# Reading a Binding Surface on LptE, One Substitution at a Time

The surface we are covering belongs to LptE, the LPS-assembly lipoprotein, here from a Planctomycetota bacterium. In Gram-negative bacteria, LptE works with LptD to place lipopolysaccharide in the outer membrane. The covered patch is mixed. Exposed loops offer aromatic rings, a proline and several charged side chains, while the neighboring strands and a stretch of helix supply a greasier floor. A binder here has to satisfy both characters at once.

Everything below, structures and outcomes alike, is computed; no assay has measured any of it.

Target sequence: MRLGVLLTASLLLTGCGYQAGSMMPPGVESIAVGIVENNTYFRQAEVTYTREVTRELIRRAHVDVRDRGQADAILTGRIITIPRVTLVEDRFDRLLEGGIVVRVEATLSDARTGEPIIEPFVVSRRAEFIVPRPENLQSAIDEAVRDAARDVVHRIQARSFVRER

Starting binder, 85 residues: SRAEFTFILNAFISGMSPEDKERMKEKVKALKENPNVTLEEVKAYMRELLDILNLDSELFIKDFFKFFTVKEAVELLYYIFYELN

How does the starting binder sit on this surface? In the model, its helix 1 lies over the greasy floor: F7 reaches the target's V85, G98, F129 and V131, and F12 reaches F42 and L137. Nearby, binder E4 rests on P83 and F5 on Y41. Farther along the chain, D51 in helix 3 forms a salt bridge with the target's R43, and the loop after it, N54 to D56, follows the target loop holding Y41, F42 and R43. In helix 4, L59, F60 and D63 gather around Y41, with D63 also hydrogen-bonding to it. In helix 5, Y79 hydrogen-bonds to R94. This is our first reference.

## F7→Q

Binder residue F7 sits in helix 1, its ring against the target's V85, G98, F129 and V131. The substitution replaces that ring with a polar amide.

What happens to affinity for the target when F7→Q is introduced into the binder? It is predicted to fall, so the reference stays as it was.

The model finds no dependable placement for Q7, so its new contacts cannot be read. A reasonable inference is that a polar side chain is a poor replacement for an aromatic ring on a largely nonpolar floor.

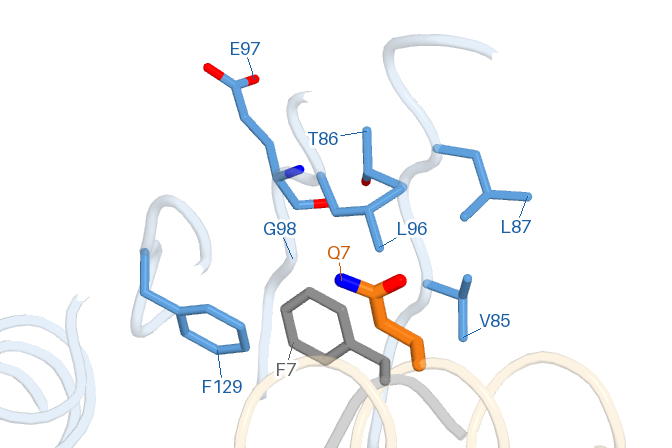
Close-up of F7→Q, with the old side chain gray, the new one orange and target residues, including V85, G98 and F129, blue. Throughout, dashed lines are the polar contacts of just the one model drawn; the text goes by what most predictions agree on, which may be fewer bonds.

## E4→N

Near the start of helix 1, binder residue E4 lies against the target's P83. Asparagine is shorter and carries no charge.

If we make E4→N, do we lose affinity? No, the prediction is that we gain it, and this variant becomes the reference.

N4 still rests on P83. The changes lie elsewhere: F7 and A11 of the binder both pick up contact with the target's P132. Those extra nonpolar contacts may account for the gain, though why this substitution brings them about is not clear from the model.

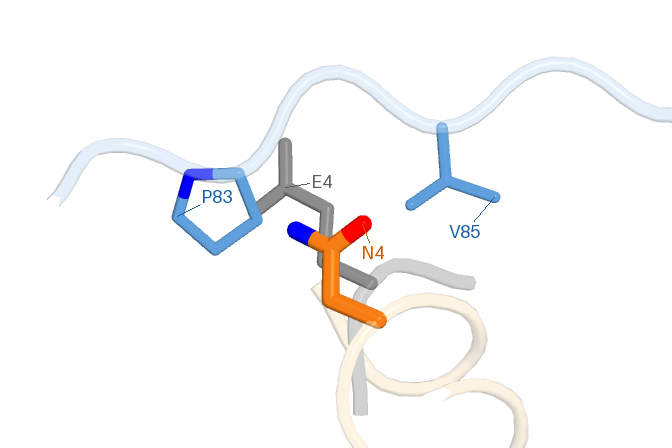
Close-up of E4→N beside the target's P83 and V85.

## N4→H, F60→Y and D63→E

Three binder positions change together. N4 rests on P83. F60, in helix 4, packs against Y41, and D63, one turn further on, both packs against Y41 and hydrogen-bonds to it. The new residues are a histidine ring, a tyrosine with an added hydroxyl, and an acid one carbon longer.

Assuming the N4→H, F60→Y, D63→E variant were built, would it beat the reference at binding the target? Probably not; it is predicted to fall far short, and the reference stands.

None of the three new side chains has a placement we can trust, so there are no new contacts to compare. Two of the changes fall around Y41, and the extra bulk there may disturb a close fit, but the variant cannot tell us which substitution does the damage.

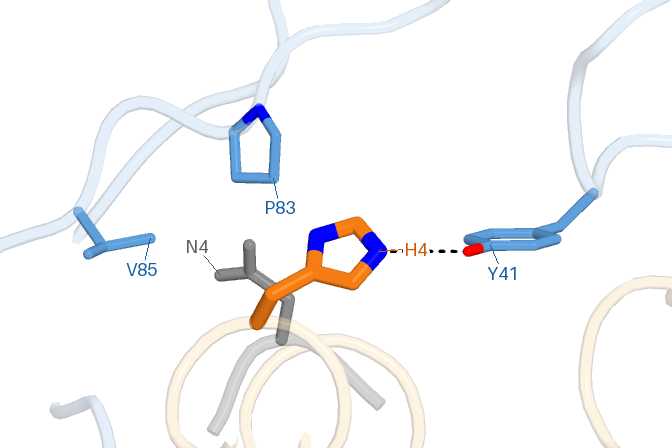
Close-up of N4→H, with the target's Y41, P83 and V85.

## D51→E, L55→I and D56→N

Now we move to the end of helix 3 and the loop that follows. Binder D51 holds a salt bridge with the target's R43. L55 packs on F42, while its backbone hydrogen-bonds to R43. D56 packs on Y41 and pairs with it backbone to backbone.

Does the D51→E, L55→I, D56→N variant retain less affinity for the target than the reference? Yes, it is predicted to retain less, and the reference is unchanged.

Yet much of the interface survives. E51 keeps the salt bridge, N56 keeps both of its contacts with Y41, and I55 keeps its backbone bond to R43. I55 does move its packing from F42 to Y41, and L59 lets go of T40, while F7 gains I100 and L84 gains R94. This mixed balance does not explain the loss, and the three substitutions cannot be separated.

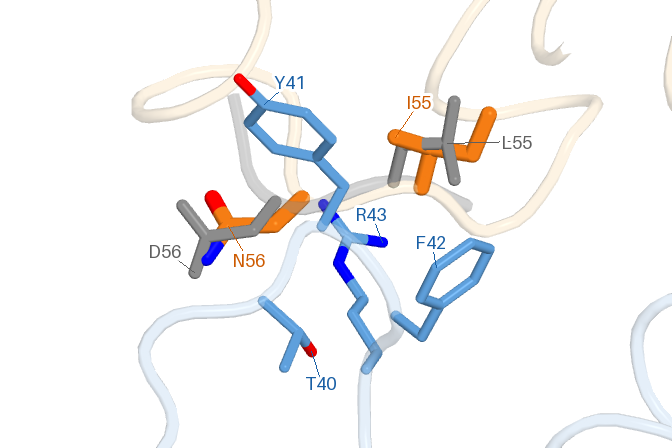
Close-up of L55→I and D56→N, with the target's T40, Y41, F42 and R43.

## N4→E, F12→Q and G15→S

Back in helix 1, N4 rests on P83, F12 packs on F42, P134 and L137, and G15 makes only marginal contact with P134. The substitutions bring glutamate back to position 4, trade the ring at 12 for a polar amide, and give position 15 a small hydroxyl.

Does the N4→E, F12→Q, G15→S combination improve binding to the target? Yes, by a large predicted margin, and it becomes the reference.

The whole pose shifts. The side chain of E4 now hydrogen-bonds to the backbone of R84, Q12 keeps only L137, and S15 packs on N136. F7 exchanges V85 and P132 for R84, L87 and G98, while A11 leaves P132. The new hydrogen bond may contribute, but with three substitutions and a shifted pose, no single one can take the credit.

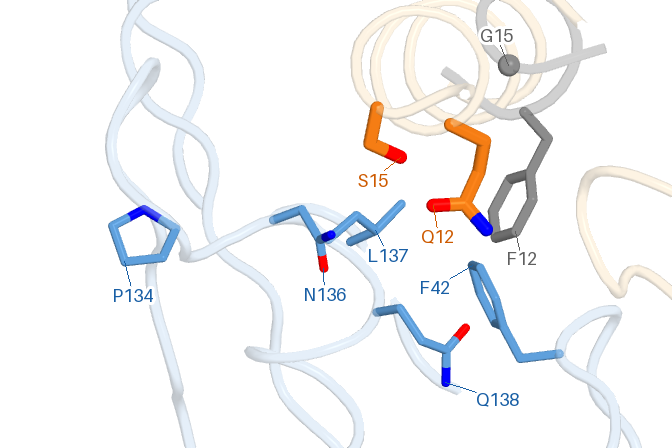
Close-up of F12→Q and G15→S, with the target's F42, P134, N136, L137 and Q138.

## F5→Y, F7→L and D51→E

In this reference, binder F5 packs on Y41, F7 covers R84, L87, G98, F129 and L137, and D51 bridges to R43. We add a hydroxyl at 5, replace the ring at 7 with a smaller leucine, and lengthen the acid at 51.

What happens to affinity for the target when F5→Y, F7→L and D51→E are introduced into the binder? It is predicted to drop sharply, and the reference remains.

Y5 keeps Y41 and adds a hydrogen bond to it, and E51 keeps its salt bridge. L7, however, is left with only L95 and F129. In the shifted pose, E4 loses its bond to the backbone of R84, and Y79 loses its hydrogen bond to D93. Leucine's smaller size probably leaves the floor less well covered, though the combination doesn't prove it.

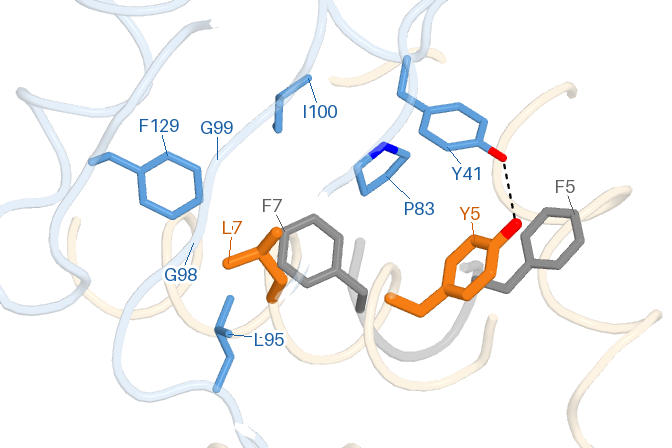
Close-up of F5→Y and F7→L, with target residues including Y41, L95, G98 and F129.

## F5→L, S15→N and L55→I

Binder F5 packs on Y41, S15 on N136 and L55 on F42, with the backbone of L55 bonded to R43. The new side chains are leucine, asparagine and isoleucine.

If we make F5→L, S15→N and L55→I, do we lose affinity? Yes, the predicted loss is large, so the reference carries on.

L5 still touches Y41, and the N15 side chain hydrogen-bonds to the backbone of E135. I55 again packs on Y41 instead of F42, keeping its backbone bond. The shifted pose also gives binder R2 a salt bridge with D93. Against that, E4 loses its bond to R84, and F7 loses R84 and L87. The new polar contacts apparently do not make up for weaker coverage by F7, but the three substitutions remain entangled.

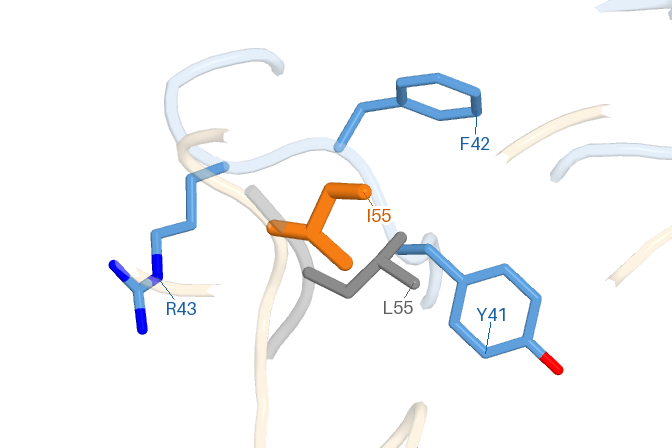
Close-up of L55→I, with the target's Y41, F42 and R43.

## A3→S, R23→K and Y79→R

Binder A3 makes only slight contact with R84, and R23, in helix 2, has no lasting contact with the target. Y79, in helix 5, hydrogen-bonds to D93. Two of these substitutions are modest; the third replaces a tyrosine with a positively charged arginine.

Assuming the A3→S, R23→K, Y79→R variant were built, would it beat the reference at binding the target? Most likely, yes, according to the prediction, and it takes over as the reference.

S3 and K23 touch the target no more than their predecessors did. R79 forms a salt bridge with D93. Opposite charges meeting there is the likeliest reason for the gain, although the other two substitutions were not tested apart from it.

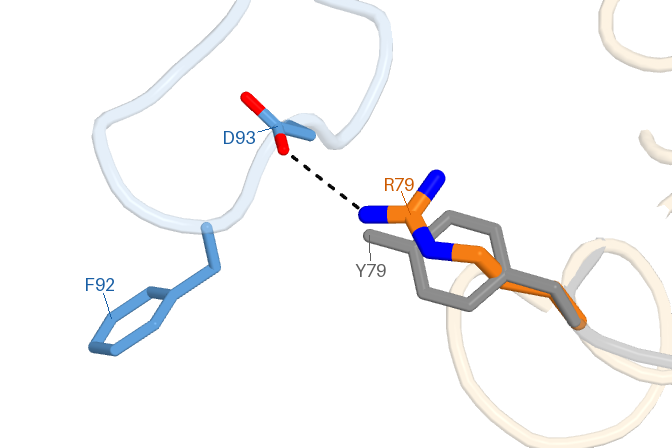
Close-up of Y79→R, with the target's F92 and D93.

## I8→V, L59→H and L84→Q

Three nonpolar binder residues change. I8 packs on F42, L59 on Y41, and L84, near the end of helix 5, on D93. Valine is slightly smaller, while histidine and glutamine are more polar.

Does the I8→V, L59→H, L84→Q variant retain less affinity for the target than the reference? Yes, far less by prediction, and the reference holds its place.

V8 and H59 keep their partners, but Q84 has no lasting contact. The pose shifts: F7 gains G99 and I100 but loses R84, and E4 loses both its packing and its hydrogen bond there. Exchanging nonpolar side chains for polar ones may weaken the packing, but we can't say which exchange matters.

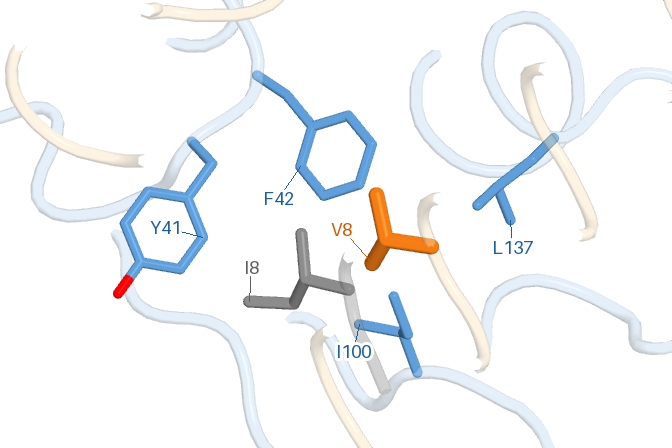
Close-up of I8→V, with the target's Y41, F42, I100 and L137.

## E4→R, D51→Y and D63→R

Here three acids of the binder are replaced. E4 packs on P83 and R84 and hydrogen-bonds to the backbone of R84. D51 forms the salt bridge with R43, and D63 packs on and hydrogen-bonds to Y41.

Does the E4→R, D51→Y, D63→R combination improve binding to the target? No, it is predicted to make binding far worse, and the reference stays.

No trustworthy placement emerges for any of the new side chains. Charge offers a plausible reason: the variant removes the acid that pairs with R43 and sets an arginine near the target's R84. How much each change costs remains unknown.

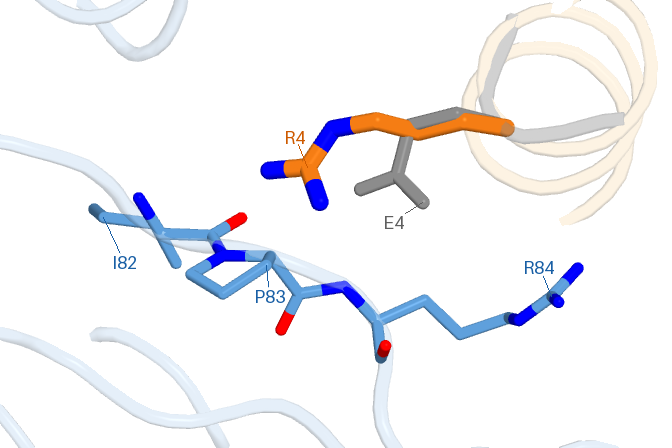
E4→R laid onto the earlier design's pose, near the target's I82, P83 and R84.

## A11→K

Binder A11 sits in the middle of helix 1, its small methyl group against the target's L137. Lysine is much longer and positively charged.

What happens to affinity for the target when A11→K is introduced into the binder? It is predicted to fall steeply, and we keep the reference.

K11 still packs on L137, but its neighbors pay: F7 loses L87 and G98, and the salt bridge between R79 and D93 disappears. I8 gains Y41. Since this substitution stands alone, the predicted loss belongs to it, and the likely cause is a long, charged chain where there is room for only a small one.

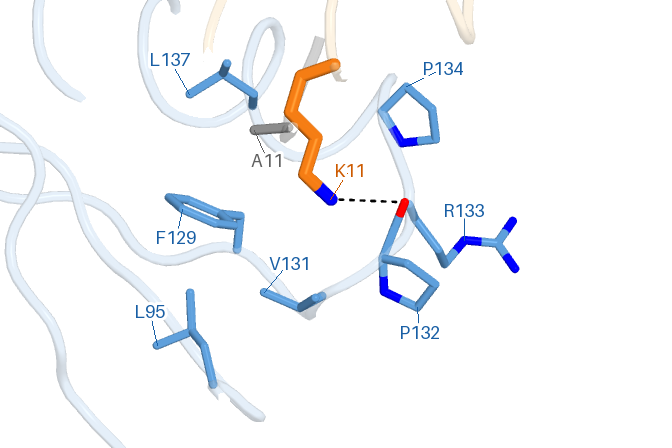
Close-up of A11→K, with target residues including L95, F129, P132 and L137.

## A11→G

At the same position, A11 again packs on L137. Glycine removes even the methyl group.

If we make A11→G, do we lose affinity? No, it is predicted to stay about the same, so the reference is not replaced.

G11 only grazes L95 and L137. Meanwhile F7 gains I100, I8 gains Y41, and Q12 hydrogen-bonds to Q138. These gains may offset the lost methyl contact, which suggests that the position needs smallness more than it needs alanine itself.

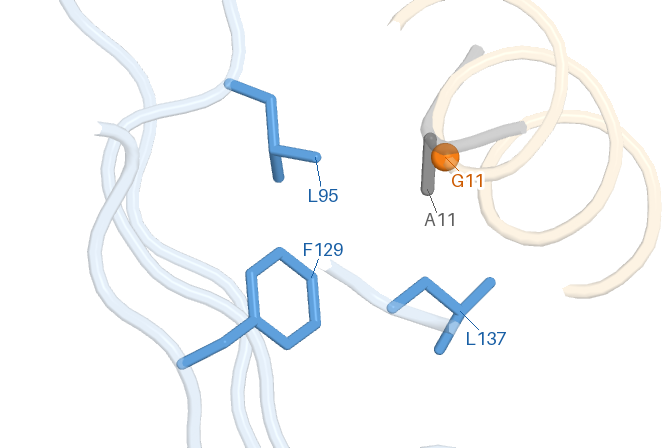
Close-up of A11→G, with the target's L95, F129 and L137.

## S3→V

Binder S3, close to the start of the chain, has slight contact with R84. Valine is nonpolar and branched.

Assuming the S3→V variant were built, would it beat the reference at binding the target? Probably not; it is predicted to fall short, and the reference stands.

V3 touches R84 as lightly as serine did, while neighboring E4 loses its packing on R84. A nonpolar side chain may suit the surroundings of a charged arginine less well, but so small a change in contacts explains the result only in part.

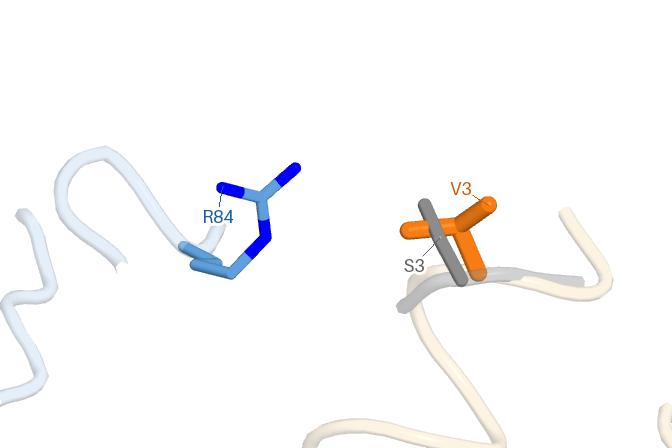
Close-up of S3→V beside the target's R84.

## F5→I

Binder F5 lays its ring against Y41. Isoleucine is smaller and not aromatic.

Does the F5→I variant retain less affinity for the target than the reference? No, it is predicted to retain about the same, and the reference is kept.

I5 has no lasting contact with the target. However, S3 now hydrogen-bonds to R84, and both I8 and L55 pack on Y41. These neighbors may compensate for the missing ring, so an aromatic residue at 5 seems useful but replaceable.

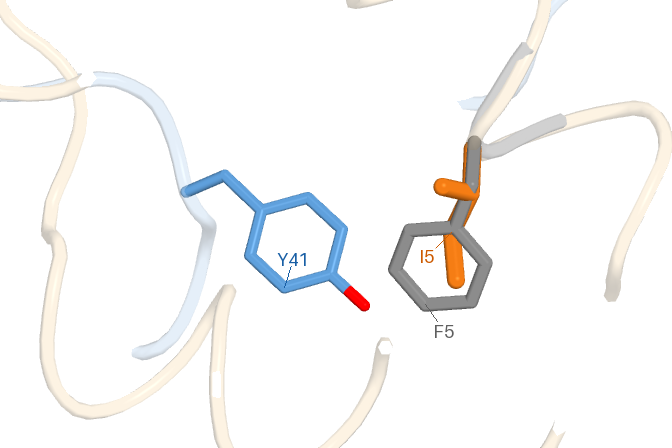
Close-up of F5→I beside the target's Y41.

## A11→E, D63→K and L84→E

A11 packs on L137, D63 packs on and hydrogen-bonds to Y41, and L84 packs on D93. The variant puts a longer acid at 11, reverses the charge at 63 and places an acid at 84.

Does the A11→E, D63→K, L84→E combination improve binding to the target? No, binding is predicted to be far worse, and the reference is unchanged.

None of the new side chains can be placed with confidence. One likely problem is charge, since E84 would bring an acid toward the target's D93, but the combination hides each substitution's share.

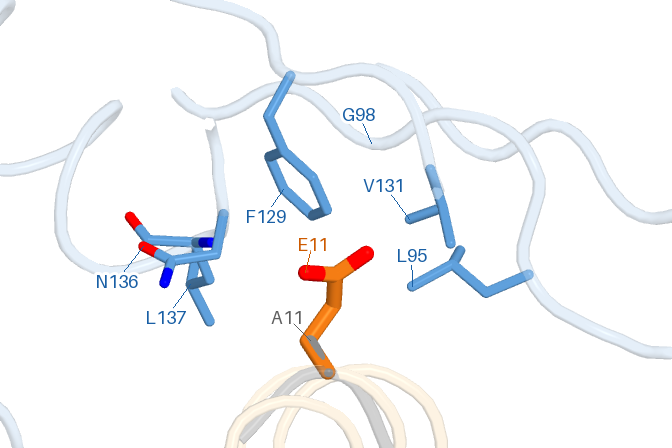
A11→E laid onto the earlier design's pose, with target residues including L95, F129, N136 and L137.

## The design that remains

The best design overall is the variant that brought in A3→S, R23→K and Y79→R on top of F12→Q and G15→S. Position 4 has returned to its original glutamate. Its predicted improvement over the starting binder is large.

Final binder sequence: SRSEFTFILNAQISSMSPEDKEKMKEKVKALKENPNVTLEEVKAYMRELLDILNLDSELFIKDFFKFFTVKEAVELLYRIFYELN

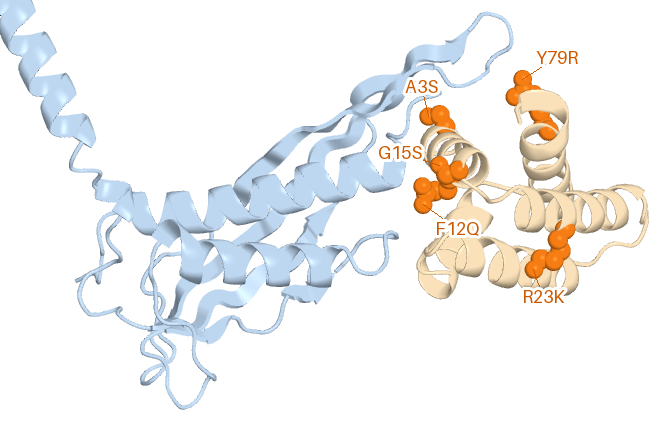
The whole final complex, with the target pale blue, the binder pale orange and the side chains that differ from the start shown as orange spheres.

## What this surface asks of a binder

What do the predictions favor, then? At the center, a large aromatic side chain at binder position 7, over the floor formed by L87, G98, F129 and L137. Glutamine alone does worse there, and leucine appears only in a losing combination. Position 11 wants something small: alanine and glycine are predicted to be equivalent, while lysine costs a great deal. Position 5 is more tolerant, since isoleucine alone matches phenylalanine.

Around this center, charge should match the target. An acid at 51 pairs with R43, and arginine at 79 pairs with D93, though the gain at 79 arrived with two other changes. Aspartate at 63 suits Y41; glutamate, arginine and lysine there all appear in losing combinations. At position 4, glutamate serves the final pose well, but asparagine was predicted to be better in the starting one, so the choice depends on its surroundings.

Leucine at 55 and 84 remains the safer choice, with alternatives tested only in company. Glutamine at 12 and serine at 15 belong to a successful combination, but neither is proven alone. At 3, serine is favored over valine.

What should be avoided? Long or charged side chains at 11, polar replacements at 7, and an acid at 84 facing D93, this last with the doubt that any combined test leaves behind.